Designing a minibinder against Fels-1 prophage protein

The target is Fels-1 prophage protein, with this sequence: MSTELKEKLITLLEEQFLTAADMQNFEAVLTAKIREQGWFLQKNFTVIGLSDGRNGRVDYMVTTRTGEKCAIEADNRSPRKRSLLKLSELPAGVSGFVLLKDGKQPLRYCVNGVDVIRATQFRC

The starting binder has this sequence: SEYEKYEIERLLREVSIYADPEELKDIFEDAIEAKRSGASRRDIYSIAEDFRDKAISIYEDADEETKAKIGGKLARLIRLLFSYFN

Predicted structure:
């Protein structure tokens, strides 16, 4: 269910930021790509009850019209420790992944059970 | 280094009066751990870029009154974080 949304989002976003201008306008481009699918994007979505005793905020939460949810953390070169914590502790039924703006690896990989992809094929 | 740490903490408290600096605090904690653990210069630079990106996002999302109150503090925070790693 939510894994299906995650895979659709990964397909939509992995290496799909094609120009330097796309990266300079990252949030607008991300928003447009998601809205074109008929999905909703919330910024700075609060996740409560994290194991470190604090609430966290994920950069983006995507919701479909049927209520499926997938969180996205946008990091630069590598997934942040805090991003991985927040994504690993999402509520049941909510998926998540890290989207790297300047990632080193060309292929999708996994850290602590969290998928990591890169937004672009080039390095700025 | 200890000066930069204190100044960063102080400025984050000042920003908290007008906006929510929680993500900046989280990234700063990553910076402290990276320095303590001897992370590579490339990894440290990535943390600094994450901090700058979030600081810019906070500024851009703020209304004009808040921008005037936090803009200088956020610019100073960015400079201090880069200095903290040197």
């Amino acid at each position: 269910m939510s894994t299906e949304l995650k895979e659709k989002l990964i397909t939509l976003l992995e290496e799909q930021f094609l120009t330097a201008a796309d990266m300079q306008n990252f949030e607008a481009v991300l928003t447009a790509k998601i809205r074109e699918q008929g999905w909703f994007l919330q910024k700075n979505f609060t996740v409560i009850g994290l194991s470190d005793g604090r609430n966290g905020r994920v950069d983006y939460m995507v919701t479909t019209r049927t209520g499926e949810k997938c969180a996205i953390e946008a990091d630069n070169r590598s997934p942040r420790k805090r991003s991985l914590l927040k994504l690993s502790e999402l509520p049941a039924g909510v998926s998540g992944f890290v989207l790297l703006k300047d990632g080193k690896q060309p292929l999708r990989y996994c850290v602590n059970g969290v998928d990591v992809i890169r937004a672009t094929q080039f390095r700025c | 280094s200890e000066y930069e740490k204190y100044e960063i903490e102080r400025l984050l408290r000042e920003v908290s009066i007008y906006a929510d600096p929680e993500e900046l605090k989280d990234i700063f904690e990553d910076a402290i751990e990276a320095k303590r653990s001897g992370a590579s210069r490339r990894d440290i630079y990535s943390i600094a870029e994450d901090f700058r990106d979030k600081a810019i996002s906070i500024y851009e999302d703020a209304d004009e009154e808040t921008k005037a109150k936090i803009g200088g503090k956020l610019a100073r925070l960015i400079r201090l974080l880069f200095s903290y790693f040197n």

Every structure and every effect on binding described here comes from computation rather than experiment.

1. Q: In the starting design, the first reference, binder Asp26 forms salt bridges with target Arg54 and Arg82, and binder Lys54 pairs with target Asp59. What does D26N+K54I do? A: Predicted affinity falls, and the mutant cannot be placed reliably on the target. Both swaps remove a charge that faced an opposite one, which probably explains the loss, though their shares cannot be separated.

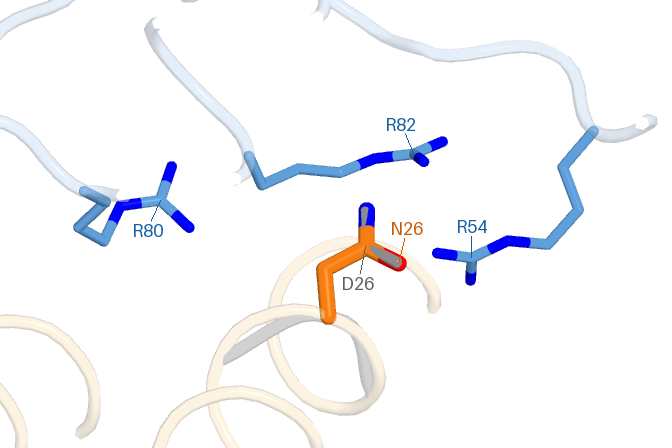
D26N overlaid on the reference pose near target Arg54, Arg80 and Arg82, with the old side chain gray, the new one orange and target residues blue. The close-ups each come from a single predicted structure, whose polar contacts are dashed; some don't hold up in repeat predictions, and the text doesn't count them.

2. Q: Binder Arg42 only grazes target Arg77, while binder Asp53 hydrogen-bonds to target Asn76 and forms a salt bridge with Lys101. How does R42D+D53S fare? A: It comes out behind in the prediction, with no dependable binding geometry. Serine is too short and uncharged to replace the aspartate's link to Lys101, but the reversed charge at position 42 could also be responsible.

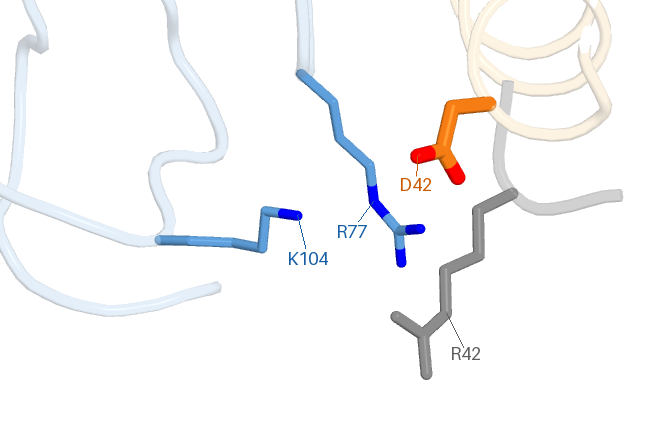
R42D, with target Arg77 and Lys104.

3. Q: Tyr45, in the binder's third helix, makes no lasting contact with the target. What comes of Y45R? A: The mutant is predicted to bind more tightly and becomes the reference. Arg45 makes no lasting contact either. Elsewhere, binder Glu23 now rests against target Arg57 and hydrogen-bonds to its backbone, and binder Asp30 gains a hydrogen bond to the backbone of target Arg82. The benefit seems indirect, and the contacts do not show how it arises.

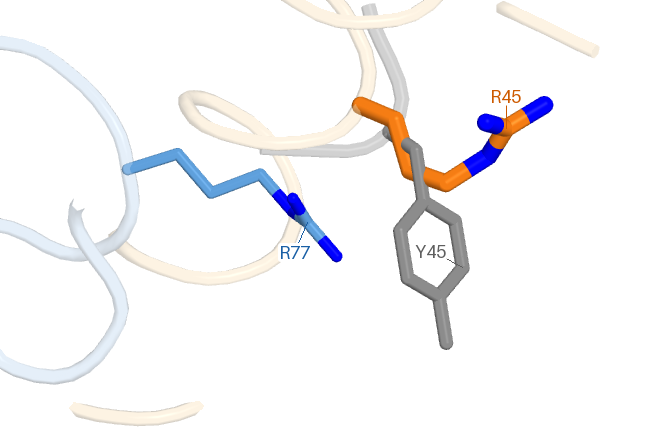
Y45R, with target Arg77.

4. Q: Asp20, in a binder loop, forms a salt bridge with target Arg57. What happens with D20W? A: This is a poorer predicted binder. Tryptophan lies against Arg57 but cannot pair with its charge. Binder Asp43 gains a salt bridge to target Arg77, while binder Asp30 loses its bond to the target Arg82 backbone and binder Ile47 leaves target Arg80. The new packing apparently does not repay these losses.

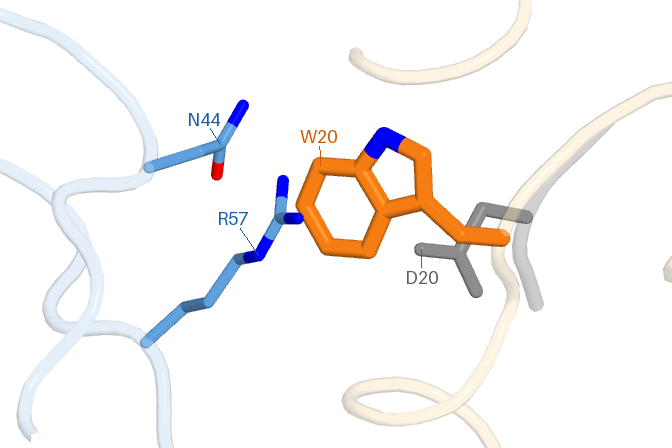
D20W, with target Asn44 and Arg57.

5. Q: Binder Asp53 links target Asn76 and Lys101. What is the effect of D53S alone? A: The swap is predicted to be damaging. Ser53 holds neither partner, and the binder sits differently on the target. A carboxylate can accept a hydrogen bond and pair with a lysine at once, so Asp53 probably helps fix the binder's position.

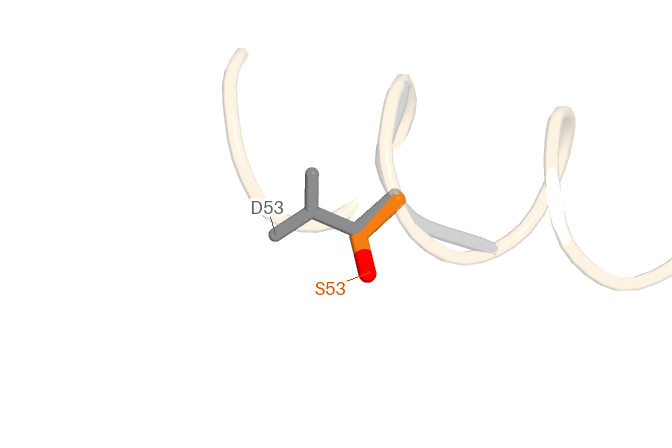
D53S, with the reference overlaid on the mutant's pose and no target residue near enough to draw.

6. Q: Asp30, in the binder's second helix, forms a salt bridge with target Arg80, rests against Arg82 and hydrogen-bonds to the Arg82 backbone. What does D30E bring? A: Predicted affinity rises sharply, and this mutant is the new reference. Glu30 keeps the Arg80 bridge, lies against Arg80 and Lys81, and bonds to the Lys81 backbone. The binder shifts, so that its Arg42 pairs with target Asp102, its Asp43 pairs with target Arg77, and its Glu23 meets target Arg82. Binder Asp20 and Glu23 let go of target Arg57. The extra methylene probably lets the acid reach this basic patch from a position that suits the third helix better.

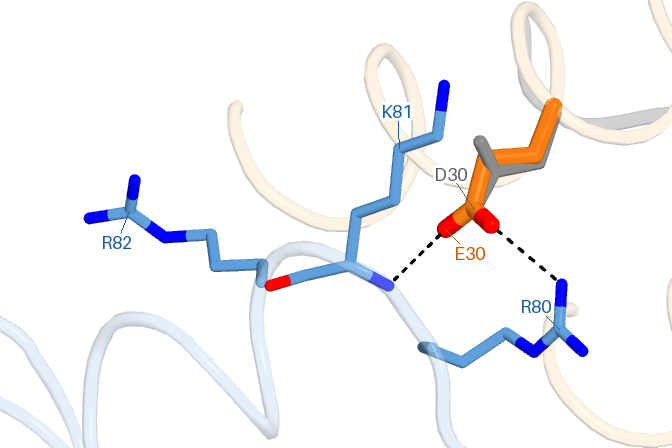
D30E, with target Arg80, Lys81 and Arg82.

7. Q: Binder Glu30 engages target Arg80 and Lys81, and binder Ser57 hydrogen-bonds to target Asn44. Where does E30Y+S57T land? A: It comes out far behind in the prediction, and no trustworthy complex emerges. Threonine keeps a hydroxyl, whereas tyrosine gives up the negative charge. That makes position 30 the likelier cause, but the pair alone cannot establish it.

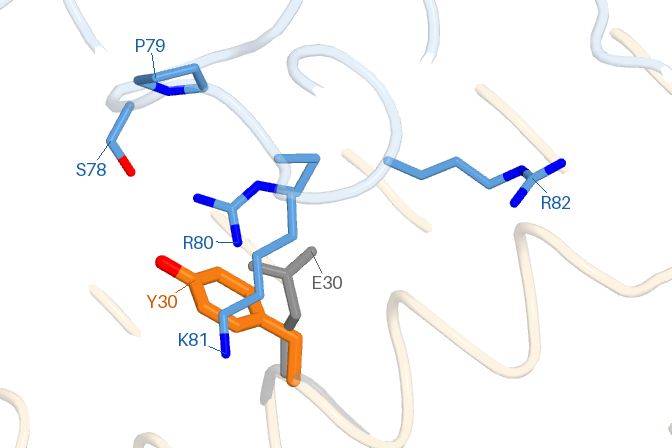
E30Y overlaid on the reference pose, with target Ser78 through Arg82.

8. Q: What about E30Y by itself, replacing the binder glutamate that holds target Arg80 and Lys81? A: It is predicted to bind much more weakly, again with no reliable placement. This swap is therefore enough for a large loss without S57T. A bulky, neutral ring cannot form the Arg80 salt bridge and may fit poorly against the Lys81 backbone.

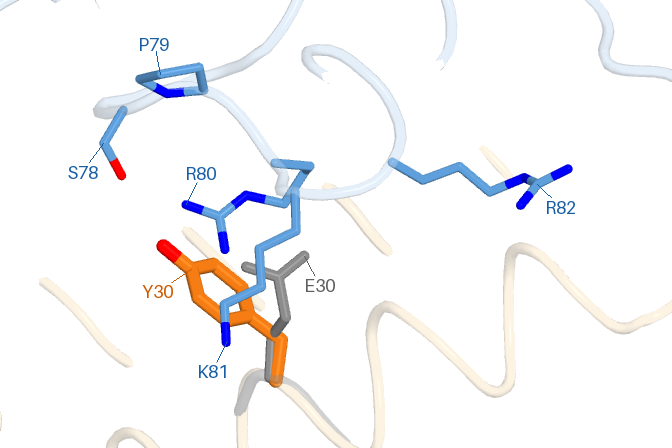
E30Y alone on the reference pose, with target Arg80, Lys81 and their neighbors.

9. Q: Binder Asp53 holds target Asn76 and Lys101. Binder Lys54 forms salt bridges with target Asp59 and Glu73, close to the like-charged Lys86. How does D53E+K54S turn out? A: Predicted affinity falls steeply. Neither new residue keeps a stable contact, the binder shifts, and its Glu30 loses target Lys81. Binder Asp20 moves toward target Arg54 and Arg82, but also toward the like-charged Asp52. Glutamate may be too long at position 53, or the missing lysine may unseat the helix, and either could account for the result.

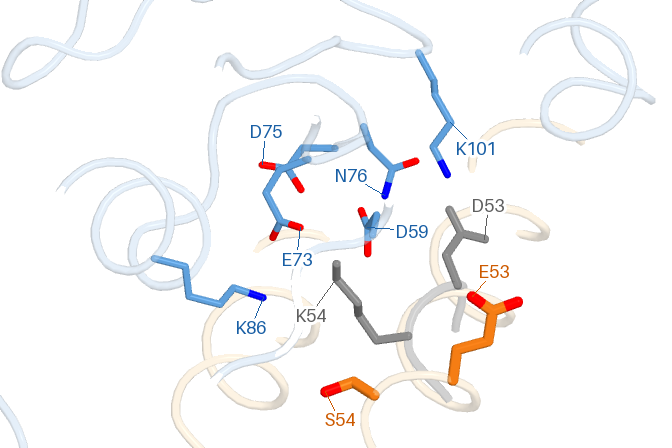
D53E+K54S, with target Asp59, Glu73, Asp75, Asn76, Lys86 and Lys101.

10. Q: Ala39 lies in a binder loop and has no persistent contact with the target. What follows from A39K? A: The mutant is a much poorer predicted binder, although Lys39 also stays clear of the target. Binder Asp43 loses its bridge to target Lys104, binder Glu30 no longer lies against target Lys81, and binder Glu23 trades target Arg82 for Arg80. Binder Glu49 also nears the like-charged target Asp102. Added positive charge may be unwelcome near this basic surface, but no direct contact explains the loss.

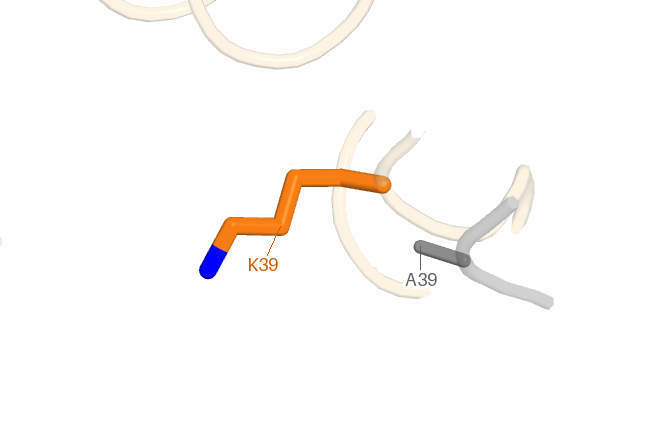
A39K, with no target residue close enough to show.

11. Q: Binder Asp50 forms a salt bridge with target Arg80 and hydrogen-bonds to both the side chain and backbone of Asn76, despite lying against the like-charged Asp75. Binder Asp53 also holds target Asn76, along with Lys101. What does D50T+D53S do? A: The pair is predicted to be very damaging and leaves the binding geometry uncertain. Removing both carboxylates probably dismantles the network around Asn76. D53S was already unfavorable in an earlier reference, so the part played by D50T is unclear.

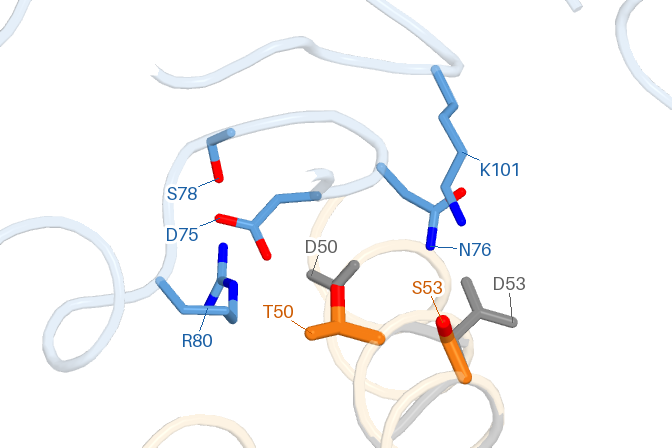
D50T+D53S overlaid on the reference pose, with target Asp75, Asn76, Arg80 and Lys101.

12. Q: Binder Glu30 pairs with target Arg80 and bonds to the Lys81 backbone. What is the result of E30R? A: Predicted affinity falls a long way, and the mutant finds no convincing position on the target. Arginine would bring positive charge up to target Arg80, Lys81 and Arg82, probably turning attraction into repulsion. Together with the aspartate and tyrosine results, this suggests that the site needs an acid, preferably the longer one.

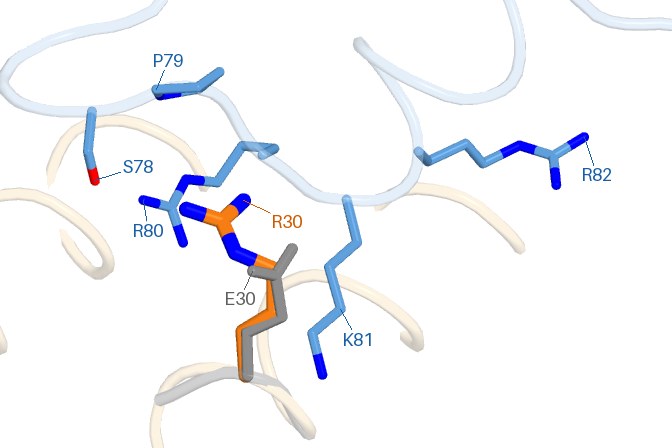
E30R overlaid on the reference pose, with target Ser78 through Arg82.

13. Q: Binder Asp50 bonds to target Asn76 and Arg80 while sitting beside target Asp75. How does D50K compare with the reference? A: It is predicted to bind far more weakly, and its placement is unreliable. Lysine might in principle pair with Asp75, but it would repel Arg80 and cannot accept hydrogen bonds from Asn76. Those interactions seem to matter more than relieving the closeness of two acids.

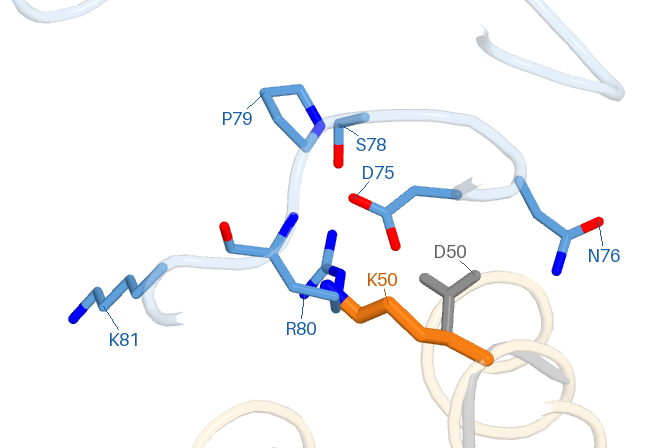
D50K overlaid on the reference pose, with target Asp75, Asn76 and Arg80 among the residues drawn.

14. Q: Binder Asp43 forms salt bridges with target Arg77 and Lys104. What does D43E change? A: The swap is predicted to be tolerated, with about the same result as the reference, which stays in place. Glu43 keeps Arg77 and exchanges the Lys104 bridge for a hydrogen bond to target Ser78, while binder Glu60 loses target Lys43. The gains and losses appear to balance, suggesting that either acid suits this position.

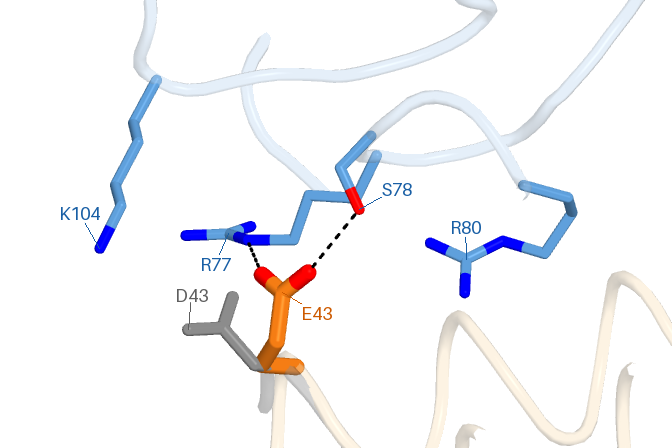
D43E, with target Arg77, Ser78, Arg80 and Lys104.

15. Q: Binder Arg42 lies against target Arg77 despite their like charges, forms a salt bridge with Asp102 and hydrogen-bonds to the backbone of Cys124. What happens with R42Q? A: The mutant comes out well behind in the prediction. Gln42 still lies against Arg77 and now hydrogen-bonds to it, but it loses Asp102 and Cys124. Binder Asp43 also loses its bridge to target Arg77, and new bridges from binder Asp20 and Glu23 do not compensate. Arginine's length and charge probably secure this end of the helix through Asp102.

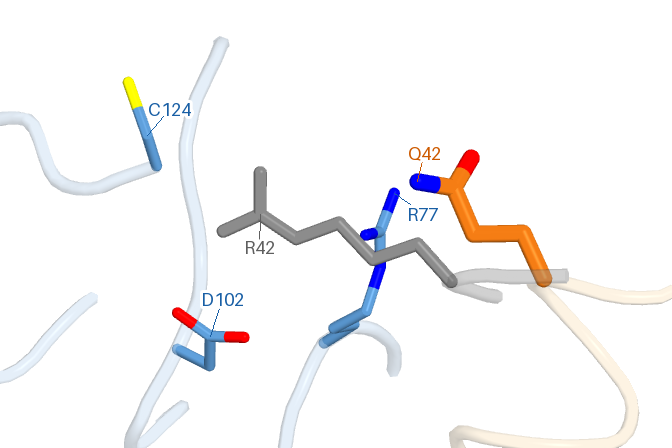
R42Q, with target Arg77, Asp102 and Cys124.

16. Q: Binder Asp43 pairs with target Arg77 and Lys104, and binder Asp61 pairs with target Arg57. How does D43S+D61F fare? A: It is a far poorer predicted binder. Neither new side chain keeps hold of the target. The binder shifts, its Glu30 loses target Lys81, and its Arg42 loses target Asp102. Removing acids from both ends of the third helix probably loosens its seating, though neither swap can be blamed individually.

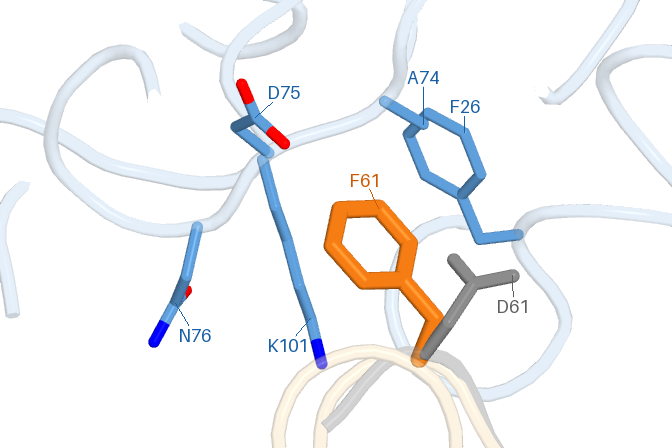
D61F, with target Phe26, Ala74, Asp75, Asn76 and Lys101.

17. Q: Binder Glu22 rests against target Arg54, and binder Ala39 has no lasting contact. Both lie in loops, so what does E22G+A39E do? A: The pair is predicted to be advantageous and becomes the reference. Gly22 only brushes Arg54, and Glu39 makes no persistent contact, so the contacts do not explain the gain. Glycine may let its loop relax, or glutamate may favor the basic surface from a distance, where lysine did badly. Neither swap was tested alone.

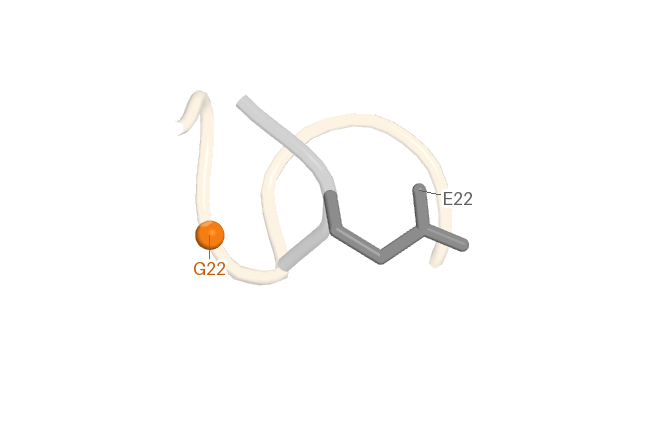
E22G, with the previous binder overlaid on the mutant's pose and no target residue near enough to draw.

The best design overall carries E22G+D30E+A39E+Y45R. It is predicted to bind much more tightly than the starting binder, and its interface is modelled with confidence. Its sequence is: SEYEKYEIERLLREVSIYADPGELKDIFEEAIEAKRSGESRRDIRSIAEDFRDKAISIYEDADEETKAKIGGKLARLIRLLFSYFN

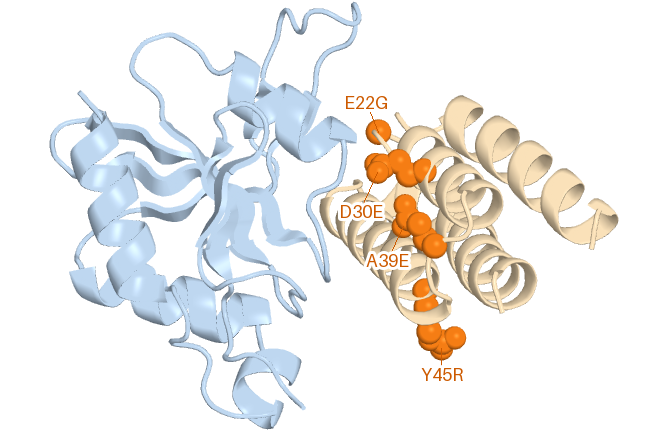
The whole final complex, with the target pale blue, the binder pale orange and the side chains that differ from the start as orange spheres.

For this target, the predictions favor a binder that presents well-placed acids to a largely basic surface. The clearest preference is at binder position 30, where glutamate reaches target Arg80 and the Lys81 backbone and does much better than aspartate, tyrosine or arginine. Binder Asp50 and Asp53 share target Asn76 and pair with Arg80 and Lys101, respectively. Binder position 43 accepts either acid opposite target Arg77.

The predictions also favor positive charge where the target offers an acid, most clearly binder Arg42 opposite target Asp102. Binder Lys54 similarly meets target Asp59 and Glu73, and binder Asp26 and Asp61 pair with target arginines, although these three were changed only alongside other swaps. Binder Ile27 and Ile47 add nonpolar packing against target Arg80 but were never varied. Arg45 and the Gly22 and Glu39 pair are favored for reasons the contacts leave open.

The predictions argue against positive charge at binder positions 30, 39 and 50, aromatic rings in place of the acids at 20 and 30, serine at 53 and glutamine at 42. Like-charged neighbors, such as those beside binder Arg42 and Asp50, appear acceptable when the same side chain also makes a salt bridge and hydrogen bonds.